# Designing a minibinder for a Lampropedia helix-hairpin-helix protein

A glutamate projects from a target helix, with a leucine and several arginines of the starting binder gathered around it. The target is a helix-hairpin-helix DNA-binding motif class 1 domain-containing protein from Lampropedia, possibly just one domain of it, and the binder has 65 residues. All structures and binding outcomes here are computed, not measured.

Target sequence: MLKKLSALLLLWASMTAALAVDANQASAQELTQIKGIGEATAERIIEEREKAAFADWEDFIERVKGVGEKKAKSLSDAGLTVGGQSLEGPATGN

Starting binder: QSFREALKNPVVRRRVVLGFRRAARKELTEAVARAMPGLSPLEQARITQELINRRVRGFRQFLAQ

In silico complex, binder last:
């Protein structure tokens, strides 16, 4: 029985989540620690998520002015997530 | 064909979805304000965003055909 493995995975996920900066949950201070996010962008993120949580990266890019495709990649590489997900989508062809 | 090949590029696909999202926002913002004028601006924005998200989900399913 591997109940200890499940507990370790939950602890690991909790530690990993505590290190991630998520656009839907992070404080303004935590957001500004991401390279490329200043106070104005952090305020915009918080203002927009009060209207509704960001559904995905396209929603984030649409609502957060100044964040285009290239900057979104840079922010994701620096540790920003949206709904717990990095910008990288599946590479599988359609 | 050429349309499907362009959509294999994730940057192109994201730009297509962004354009659709922006058009939906313009339409739905006005529609919600007309249909529900008694709701606060925040309540209207919440409904508008949910309706946008529903349209985007359908649009993505269409693009994935």
């Amino acid at each position: 029985m591997l109940k200890k493995l499940s507990a370790l995975l939950l602890l690991w996920a909790s530690m990993t989540a505590a290190l991630a900066v998520d656009a839907n949950q992070a404080s303004a201070q935590e957001l500004t620690q991401i390279k490329g996010i200043g106070e104005a962008t952090a305020e915009r993120i918080i203002e927009e998520r009060e209207k509704a949580a960001f559904a995905d990266w396209e929603d984030f890019i649409e609502r957060v002015k100044g964040v285009g495709e290239k900057k979104a990649k840079s922010l994701s590489d620096a540790g920003l997530t949206v709904g717990g997900q990095s910008l990288e989508g599946p590479a599988t062809g359609n | 064909q050429s349309f499907r090949e362009a959509l294999k590029n994730p940057v192109v696909r994201r730009r297509v979805v962004l354009g659709f999202r922006r058009a939906a926002r313009k339409e739905l913002t006005e529609a919600v304000a007309r249909a529900m004028p008694g709701l606060s601006p925040l309540e209207q924005a919440r409904i508008t965003q949910e309706l946008i998200n529903r349209r985007v989900r359908g649009f993505r399913q269409f693009l994935a055909q």

That glutamate is target Glu62. Each trial makes substitutions in the binder and compares the variant with the reference, meaning the best design so far.

## The acidic face and its margins

Trial 1 is p.Glu50Arg. Binder Glu50, in helix 3, has no lasting contact with the target. Does predicted binding go down?

Result: No, it stays about level, and the reference is unchanged. Arg50 finds no steady partner either, which probably explains why reversing the charge matters so little.

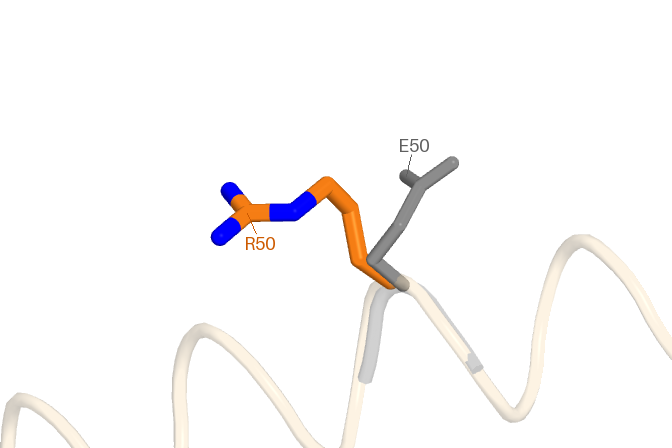
Close-up of p.Glu50Arg, with the old side chain gray and the new one orange; target residues, blue in close-ups, are too distant to appear. Dashes in these pictures mark polar contacts in a single prediction; the description keeps to bonds found in a majority of the models.

Trial 2 is p.Arg13Ala + p.Leu42Ile + p.Asn53Ala. Binder Arg13, in helix 2, grazes target Glu58. In helix 3, Leu42 rests against target Lys51, and Asn53 brushes target Ala55 and Asp59. Is the variant predicted to be stronger or weaker?

Result: Much weaker, with no reliable placement on the target. The modest original contacts do not explain so large a loss, and no single substitution can be blamed.

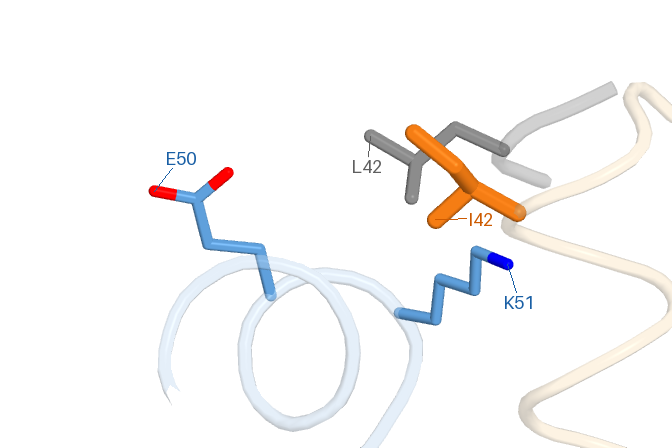
The p.Leu42Ile site beside target Glu50 and Lys51.

Trial 3 is p.Arg14Ser + p.Gly58Pro + p.Arg60Lys. Binder Arg14, in helix 2, touches target Glu58 and Leu87 and forms a salt bridge with target Glu69. In helix 3, Gly58 has no steady partner, while Arg60 pairs with target Asp56 and Glu58. Should we expect a better or a worse binder?

Result: A far better one in the prediction, and all three substitutions enter the reference. Ser14 contacts and hydrogen-bonds to target Glu58, Pro58 finds no steady partner, and Lys60 keeps the salt bridges. Binder Arg21 loses its bridge to target Asp56. These contacts do not reveal which substitution brings the gain.

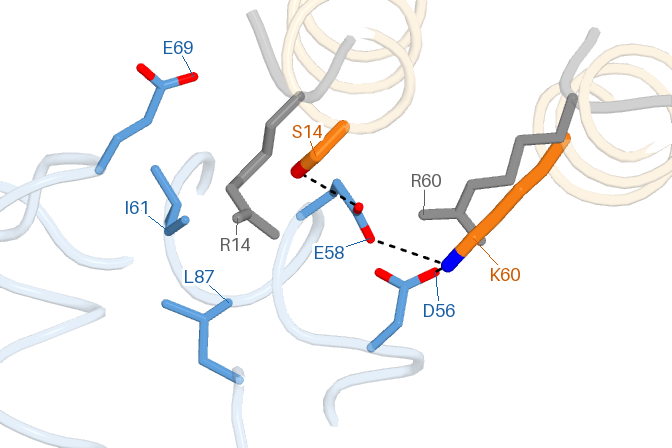
The p.Arg14Ser + p.Arg60Lys sites with target Asp56, Glu58, Ile61, Glu69 and Leu87.

Trial 4 is p.Arg22Leu. Binder Arg22, in helix 2, lies against target Glu62. Does modelled binding fall?

Result: Yes, it falls. Leu22 still meets target Glu62, but binder Arg21 now sits near the like charge of target Arg63, and binder Ser14 loses its packing against target Glu58. A polar side chain probably suits this charged neighbourhood better than a hydrophobic one.

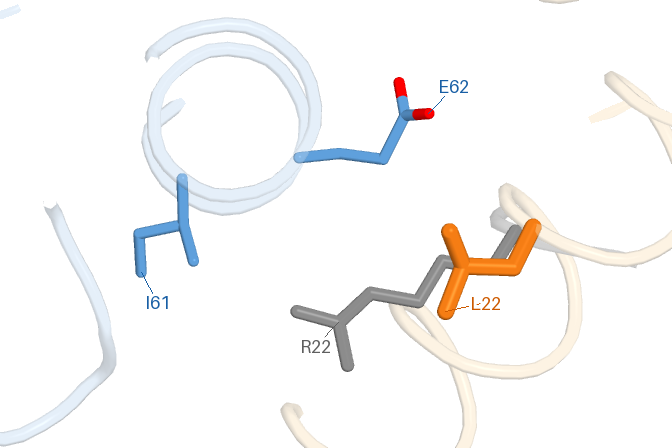
The p.Arg22Leu site beside target Ile61 and Glu62.

Trial 5 is p.Leu18Ile. Binder Leu18, in helix 2, touches target Ile61, Glu62 and Glu69 in the reference. Which describes the predicted binding, stronger or weaker?

Result: Stronger, and Ile18 is carried forward. It settles against target Glu58 and Ile61, while binder Ser14 loses its hydrogen bond and packing with target Glu58. Isoleucine branches closer to the backbone and may fit this small hydrophobic spot better.

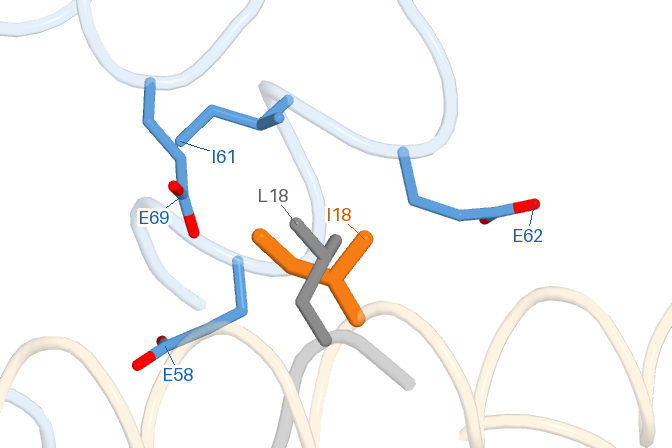
The p.Leu18Ile site among target Glu58, Ile61, Glu62 and Glu69.

## Around target Glu58 and Asp59

Trial 6 is p.Arg22Lys + p.Arg46Tyr + p.Gln49Glu. Binder Arg22 touches target Glu62. In helix 3, Arg46 leans on target Lys51 and hydrogen-bonds to the backbone of target Glu50, while Gln49 meets target Ala52 and Arg63 and hydrogen-bonds to target Asp59. Is the predicted binder better or worse?

Result: Far worse, with no dependable bound arrangement. Glu49 may repel target Asp59, and Tyr46 may forfeit the backbone bond, but their effects are not separated.

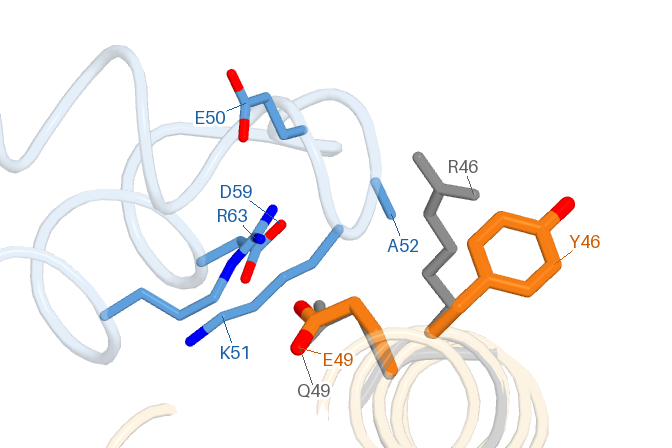
The p.Arg46Tyr + p.Gln49Glu sites, overlaid on the reference pose, with target Glu50, Lys51, Ala52, Asp59 and Arg63.

Trial 7 is p.Arg21His. Binder Arg21, in helix 2, lies along target Glu58 and forms salt bridges with target Asp59 and Glu62. Does predicted binding drop?

Result: Yes, sharply, and the binder cannot be placed with confidence. Histidine is shorter and mostly uncharged, so it probably cannot bridge these acids.

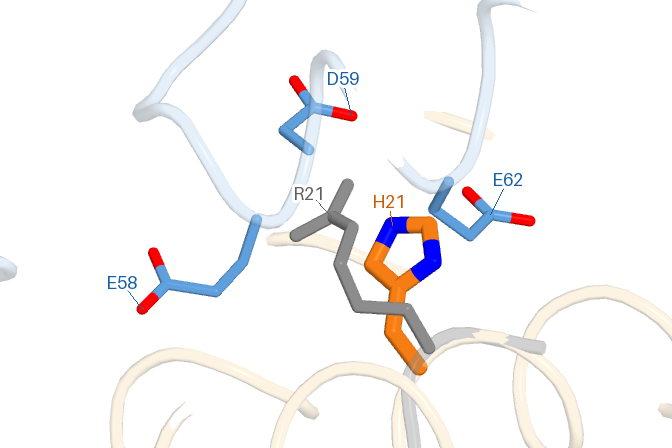
The p.Arg21His variant, overlaid on the reference pose, with target Glu58, Asp59 and Glu62.

Trial 8 is p.Arg21Lys + p.Arg46Ser + p.Lys60Ser. Binder Arg21 pairs with target Asp59 and Glu62, binder Arg46 meets target Glu50 and Lys51, and binder Lys60 pairs with target Asp56 and Glu58. Is computed binding stronger or weaker?

Result: Much weaker, and the complex is uncertain. The serines remove positive charge facing an acidic site, and lysine lacks arginine's broad hydrogen-bonding group. Any of these changes could contribute.

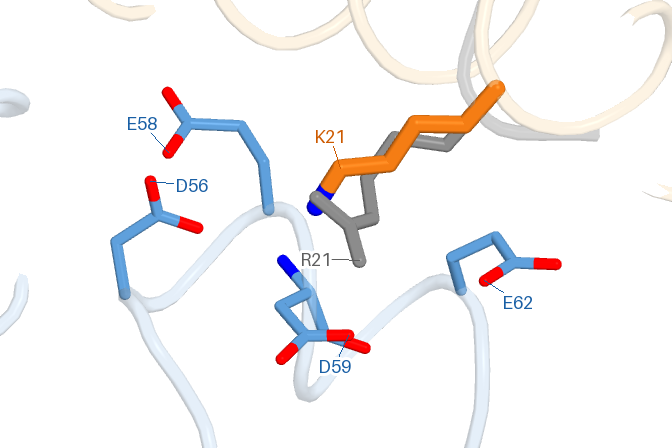
The p.Arg21Lys site, overlaid on the reference pose, with target Asp56, Glu58, Asp59 and Glu62.

Trial 9 is p.Ser14Pro. Binder Ser14 now only skims target Glu58 and Glu69. Should we expect a better or a worse binder?

Result: A worse one is predicted. Pro14 makes the same faint contacts, so these do not explain the loss. Proline lacks a backbone amide hydrogen and may disturb helix 2.

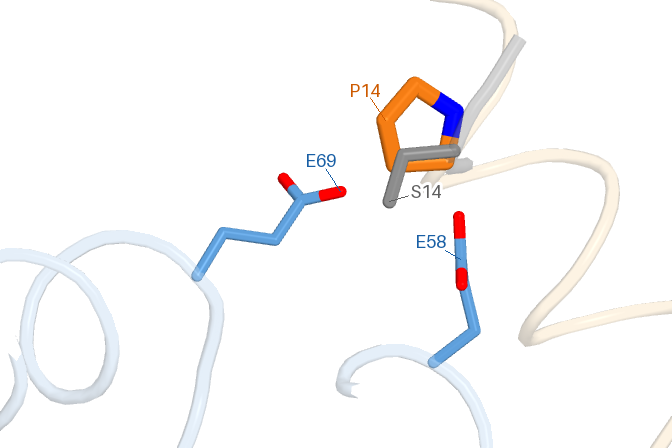
The p.Ser14Pro site near target Glu58 and Glu69.

Trial 10 is p.Gln49Lys. Binder Gln49 sits against target Ala52 and Arg63 and hydrogen-bonds to target Asp59. Does modelled binding go down?

Result: Yes, a long way, leaving no trustworthy bound structure. A positive charge may be unwelcome so near target Lys51 and Arg63.

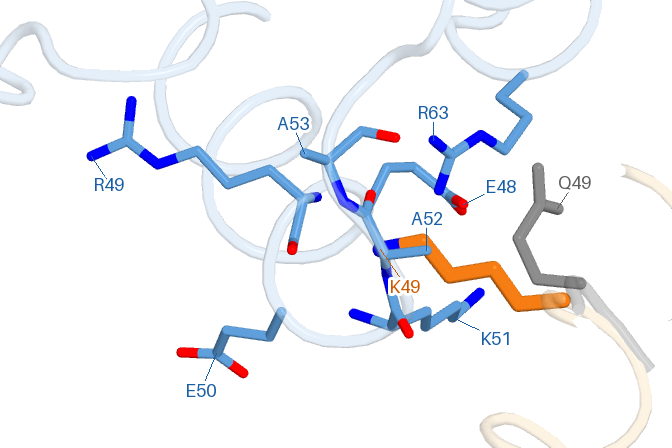
The p.Gln49Lys variant, overlaid on the reference pose, with target Glu48 through Ala53 and Arg63.

Trial 11 is p.Val11His + p.Val17Thr + p.Gln49Phe. In helix 2, binder Val11 grazes target Glu69 and Val17 rests on target Glu58. Binder Gln49 meets target Ala52, Asp59 and Arg63. Is the variant predicted to be stronger or weaker?

Result: Weaker. His11 brushes target Glu69 and Glu88, and Thr17 stays on target Glu58. Phe49 touches target Lys51, Ala52 and Arg63 but cannot hydrogen-bond to target Asp59. Binder Arg46 loses its bond to the target backbone, although binder Ser14 regains one to target Glu58. Lost polar contacts along helix 3 may matter, but no substitution is isolated.

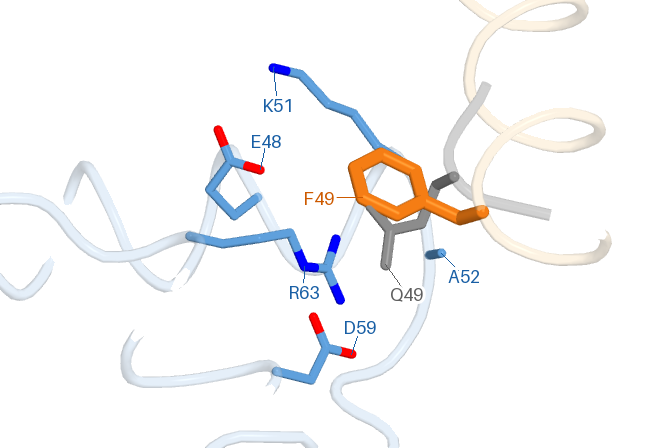
The p.Gln49Phe site with target Glu48, Lys51, Ala52, Asp59 and Arg63.

## The flanks at target Lys51 and Glu62

Trial 12 is p.Ala45Val. Binder Ala45, in helix 3, sits against target Lys51. Does valine make the predicted binder better or worse?

Result: Worse. Val45 keeps the contact, and binder Ser14 gains a hydrogen bond to target Glu58, so the contacts offer no clear cause. The larger side chain may crowd a close approach.

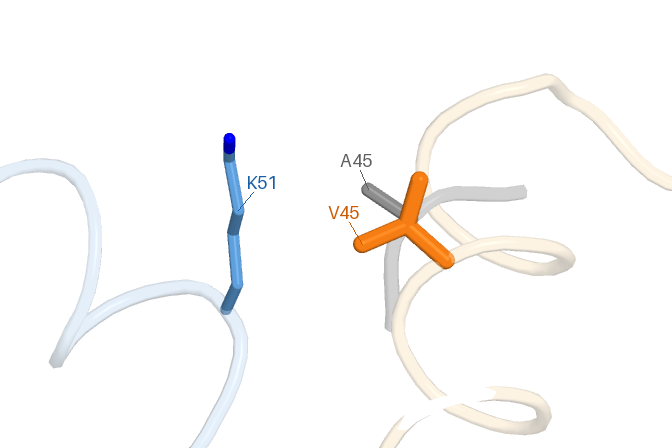
The p.Ala45Val site beside target Lys51.

Trial 13 is p.Ala45His, replacing the same methyl group beside target Lys51 with a ring-bearing side chain. Does computed binding decline?

Result: Yes, steeply. His45 still touches target Lys51, now joined by binder Leu42, and binder Ser14 hydrogen-bonds to target Glu58. Taken with valine, this suggests that bulk at binder position 45 is costly even when contacts are added.

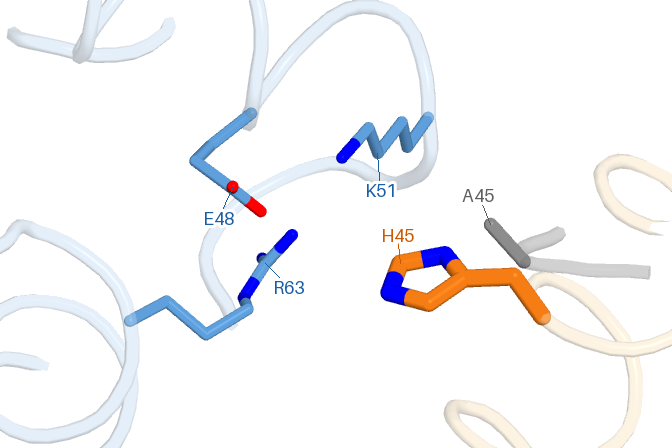
The p.Ala45His site with target Glu48, Lys51 and Arg63.

Trial 14 is p.Arg22Lys alone. Binder Arg22 rests against target Glu62. Is predicted binding stronger or weaker?

Result: Neither; it is about equivalent, and the reference keeps arginine. Lys22 preserves the contact and the polar character. The loss in trial 6 therefore probably stems from the other substitutions.

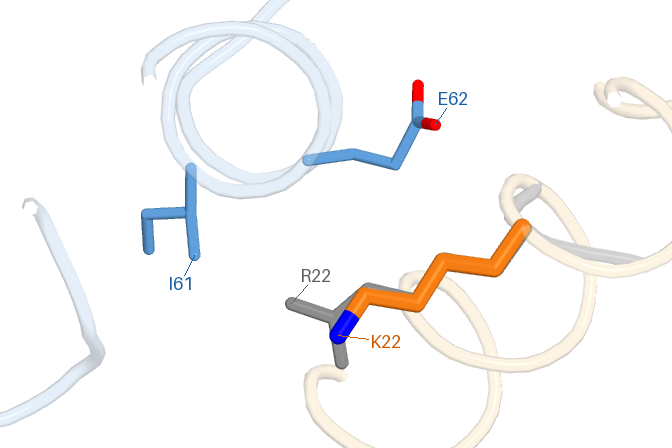
The p.Arg22Lys site beside target Ile61 and Glu62.

Trial 15 is p.Gln49Tyr. Binder Gln49 touches target Ala52 and Arg63 and hydrogen-bonds to target Asp59. Should we expect a better or a worse binder?

Result: A far worse one is predicted. Tyr49 contacts target Lys51, Ala52 and Arg63 without the hydrogen bond. Binder Arg21 loses its salt bridge to target Glu62, and binder Arg25 leaves target Arg63. The ring may push the neighbouring interface out of position.

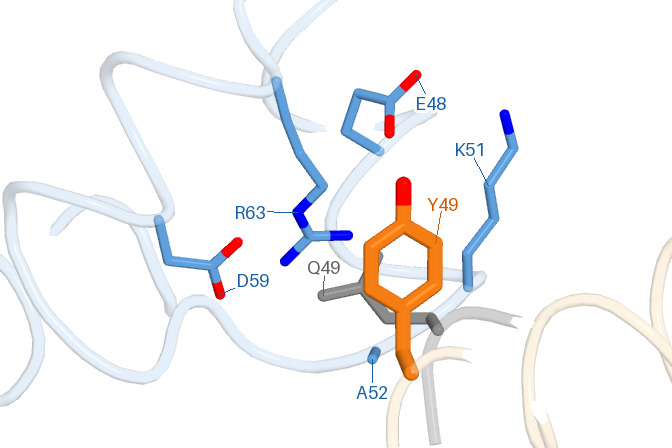
The p.Gln49Tyr site with target Glu48, Lys51, Ala52, Asp59 and Arg63.

## Along binder helix 2

Trial 16 is p.Val17Lys + p.Arg21Lys + p.Ala45Asp. Binder Val17 touches target Glu58, binder Arg21 bridges target Asp59 and Glu62, and binder Ala45 meets target Lys51. Does modelled binding fall?

Result: Yes, greatly, and no convincing complex emerges. Binder positions 21 and 45 are each sensitive in single substitutions, so either may contribute, as may Lys17.

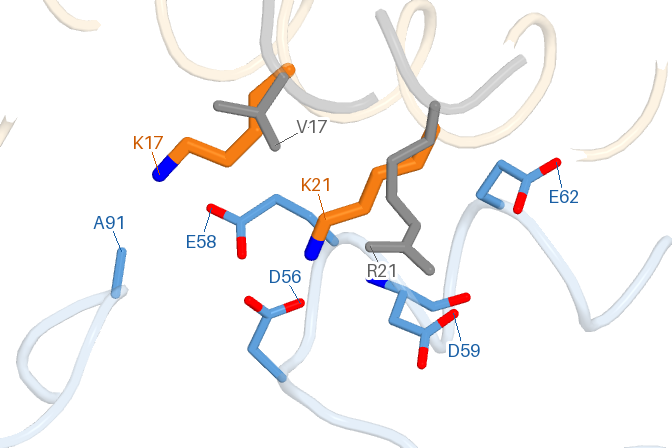
The p.Val17Lys + p.Arg21Lys sites, overlaid on the reference pose, with target Asp56, Glu58, Asp59, Glu62 and Ala91.

Trial 17 is p.Ser14Arg, a return to the starting residue. Binder Ser14 lightly touches target Glu58 and Glu69. Is the variant predicted to be stronger or weaker?

Result: Stronger, and it becomes the reference. Arg14 lies against target Glu58 and Leu87, forms a salt bridge with target Glu69 and hydrogen-bonds to the backbone of target Leu87. Binder Val11 now rests on target Glu69, while binder Arg15 loses its packing and salt bridge there. Arginine's reach and charge probably help, which suggests that serine is not the source of the gain in trial 3.

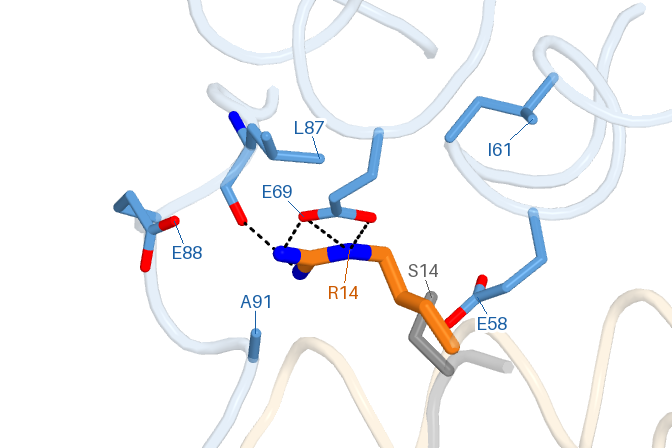
The p.Ser14Arg site with target Glu58, Ile61, Glu69, Leu87, Glu88 and Ala91.

Trial 18 is p.Arg22Thr. Binder Arg22 still lies against target Glu62. Is the predicted binder better or worse?

Result: Neither; it stays comparable, and the reference stands. Thr22 hardly reaches target Glu62, so neither length nor positive charge seems essential here.

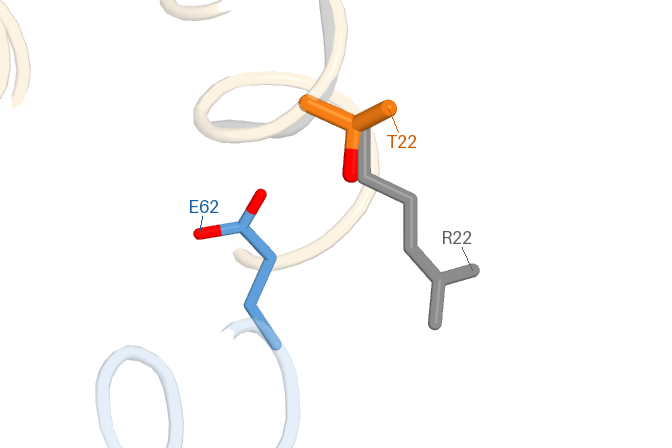
The p.Arg22Thr site beside target Glu62.

## The whole interface

The best design comes from trial 17. It carries p.Leu18Ile + p.Gly58Pro + p.Arg60Lys, has a confidently modelled interface and is predicted to bind far better than the start.

Final binder: QSFREALKNPVVRRRVVIGFRRAARKELTEAVARAMPGLSPLEQARITQELINRRVRPFKQFLAQ

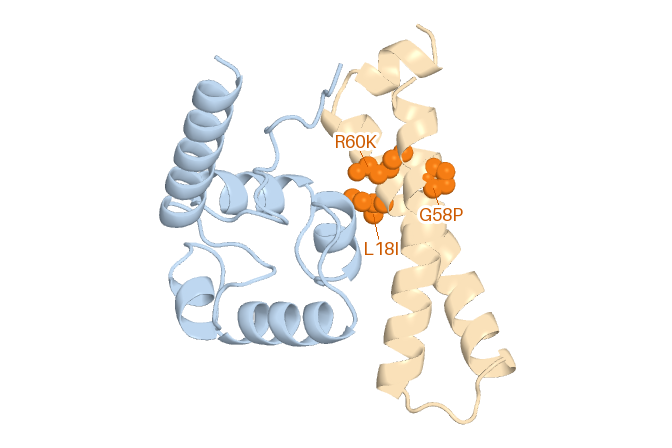
The final complex, with the target pale blue, the binder pale orange and side chains that differ from the start as orange spheres.

On helix 2, the predictions favor long, positive side chains around a hydrophobic contact. Binder Arg21 pairs with target Asp59 and Glu62, binder Arg14 reaches target Glu69 and Leu87, and binder Ile18 is preferred to leucine against target Ile61. Binder Val11, Val17 and Arg25 add contacts whose individual value is untested. Binder position 22 accepts the polar residues tried.

On helix 3, they favor a small alanine at 45 against target Lys51 and a neutral glutamine at 49 against target Ala52 and Arg63, although its hydrogen bond to target Asp59 is absent from the final model. Binder Arg46 holds the target backbone, and binder Lys60 pairs with target Asp56 and Glu58. The separate contributions of binder Arg46, Pro58 and Lys60 remain unresolved.

In the binder, the predictions argue against proline at 14, histidine at 21, leucine at 22, added bulk at 45, and charged or aromatic residues at 49, most clearly lysine and tyrosine.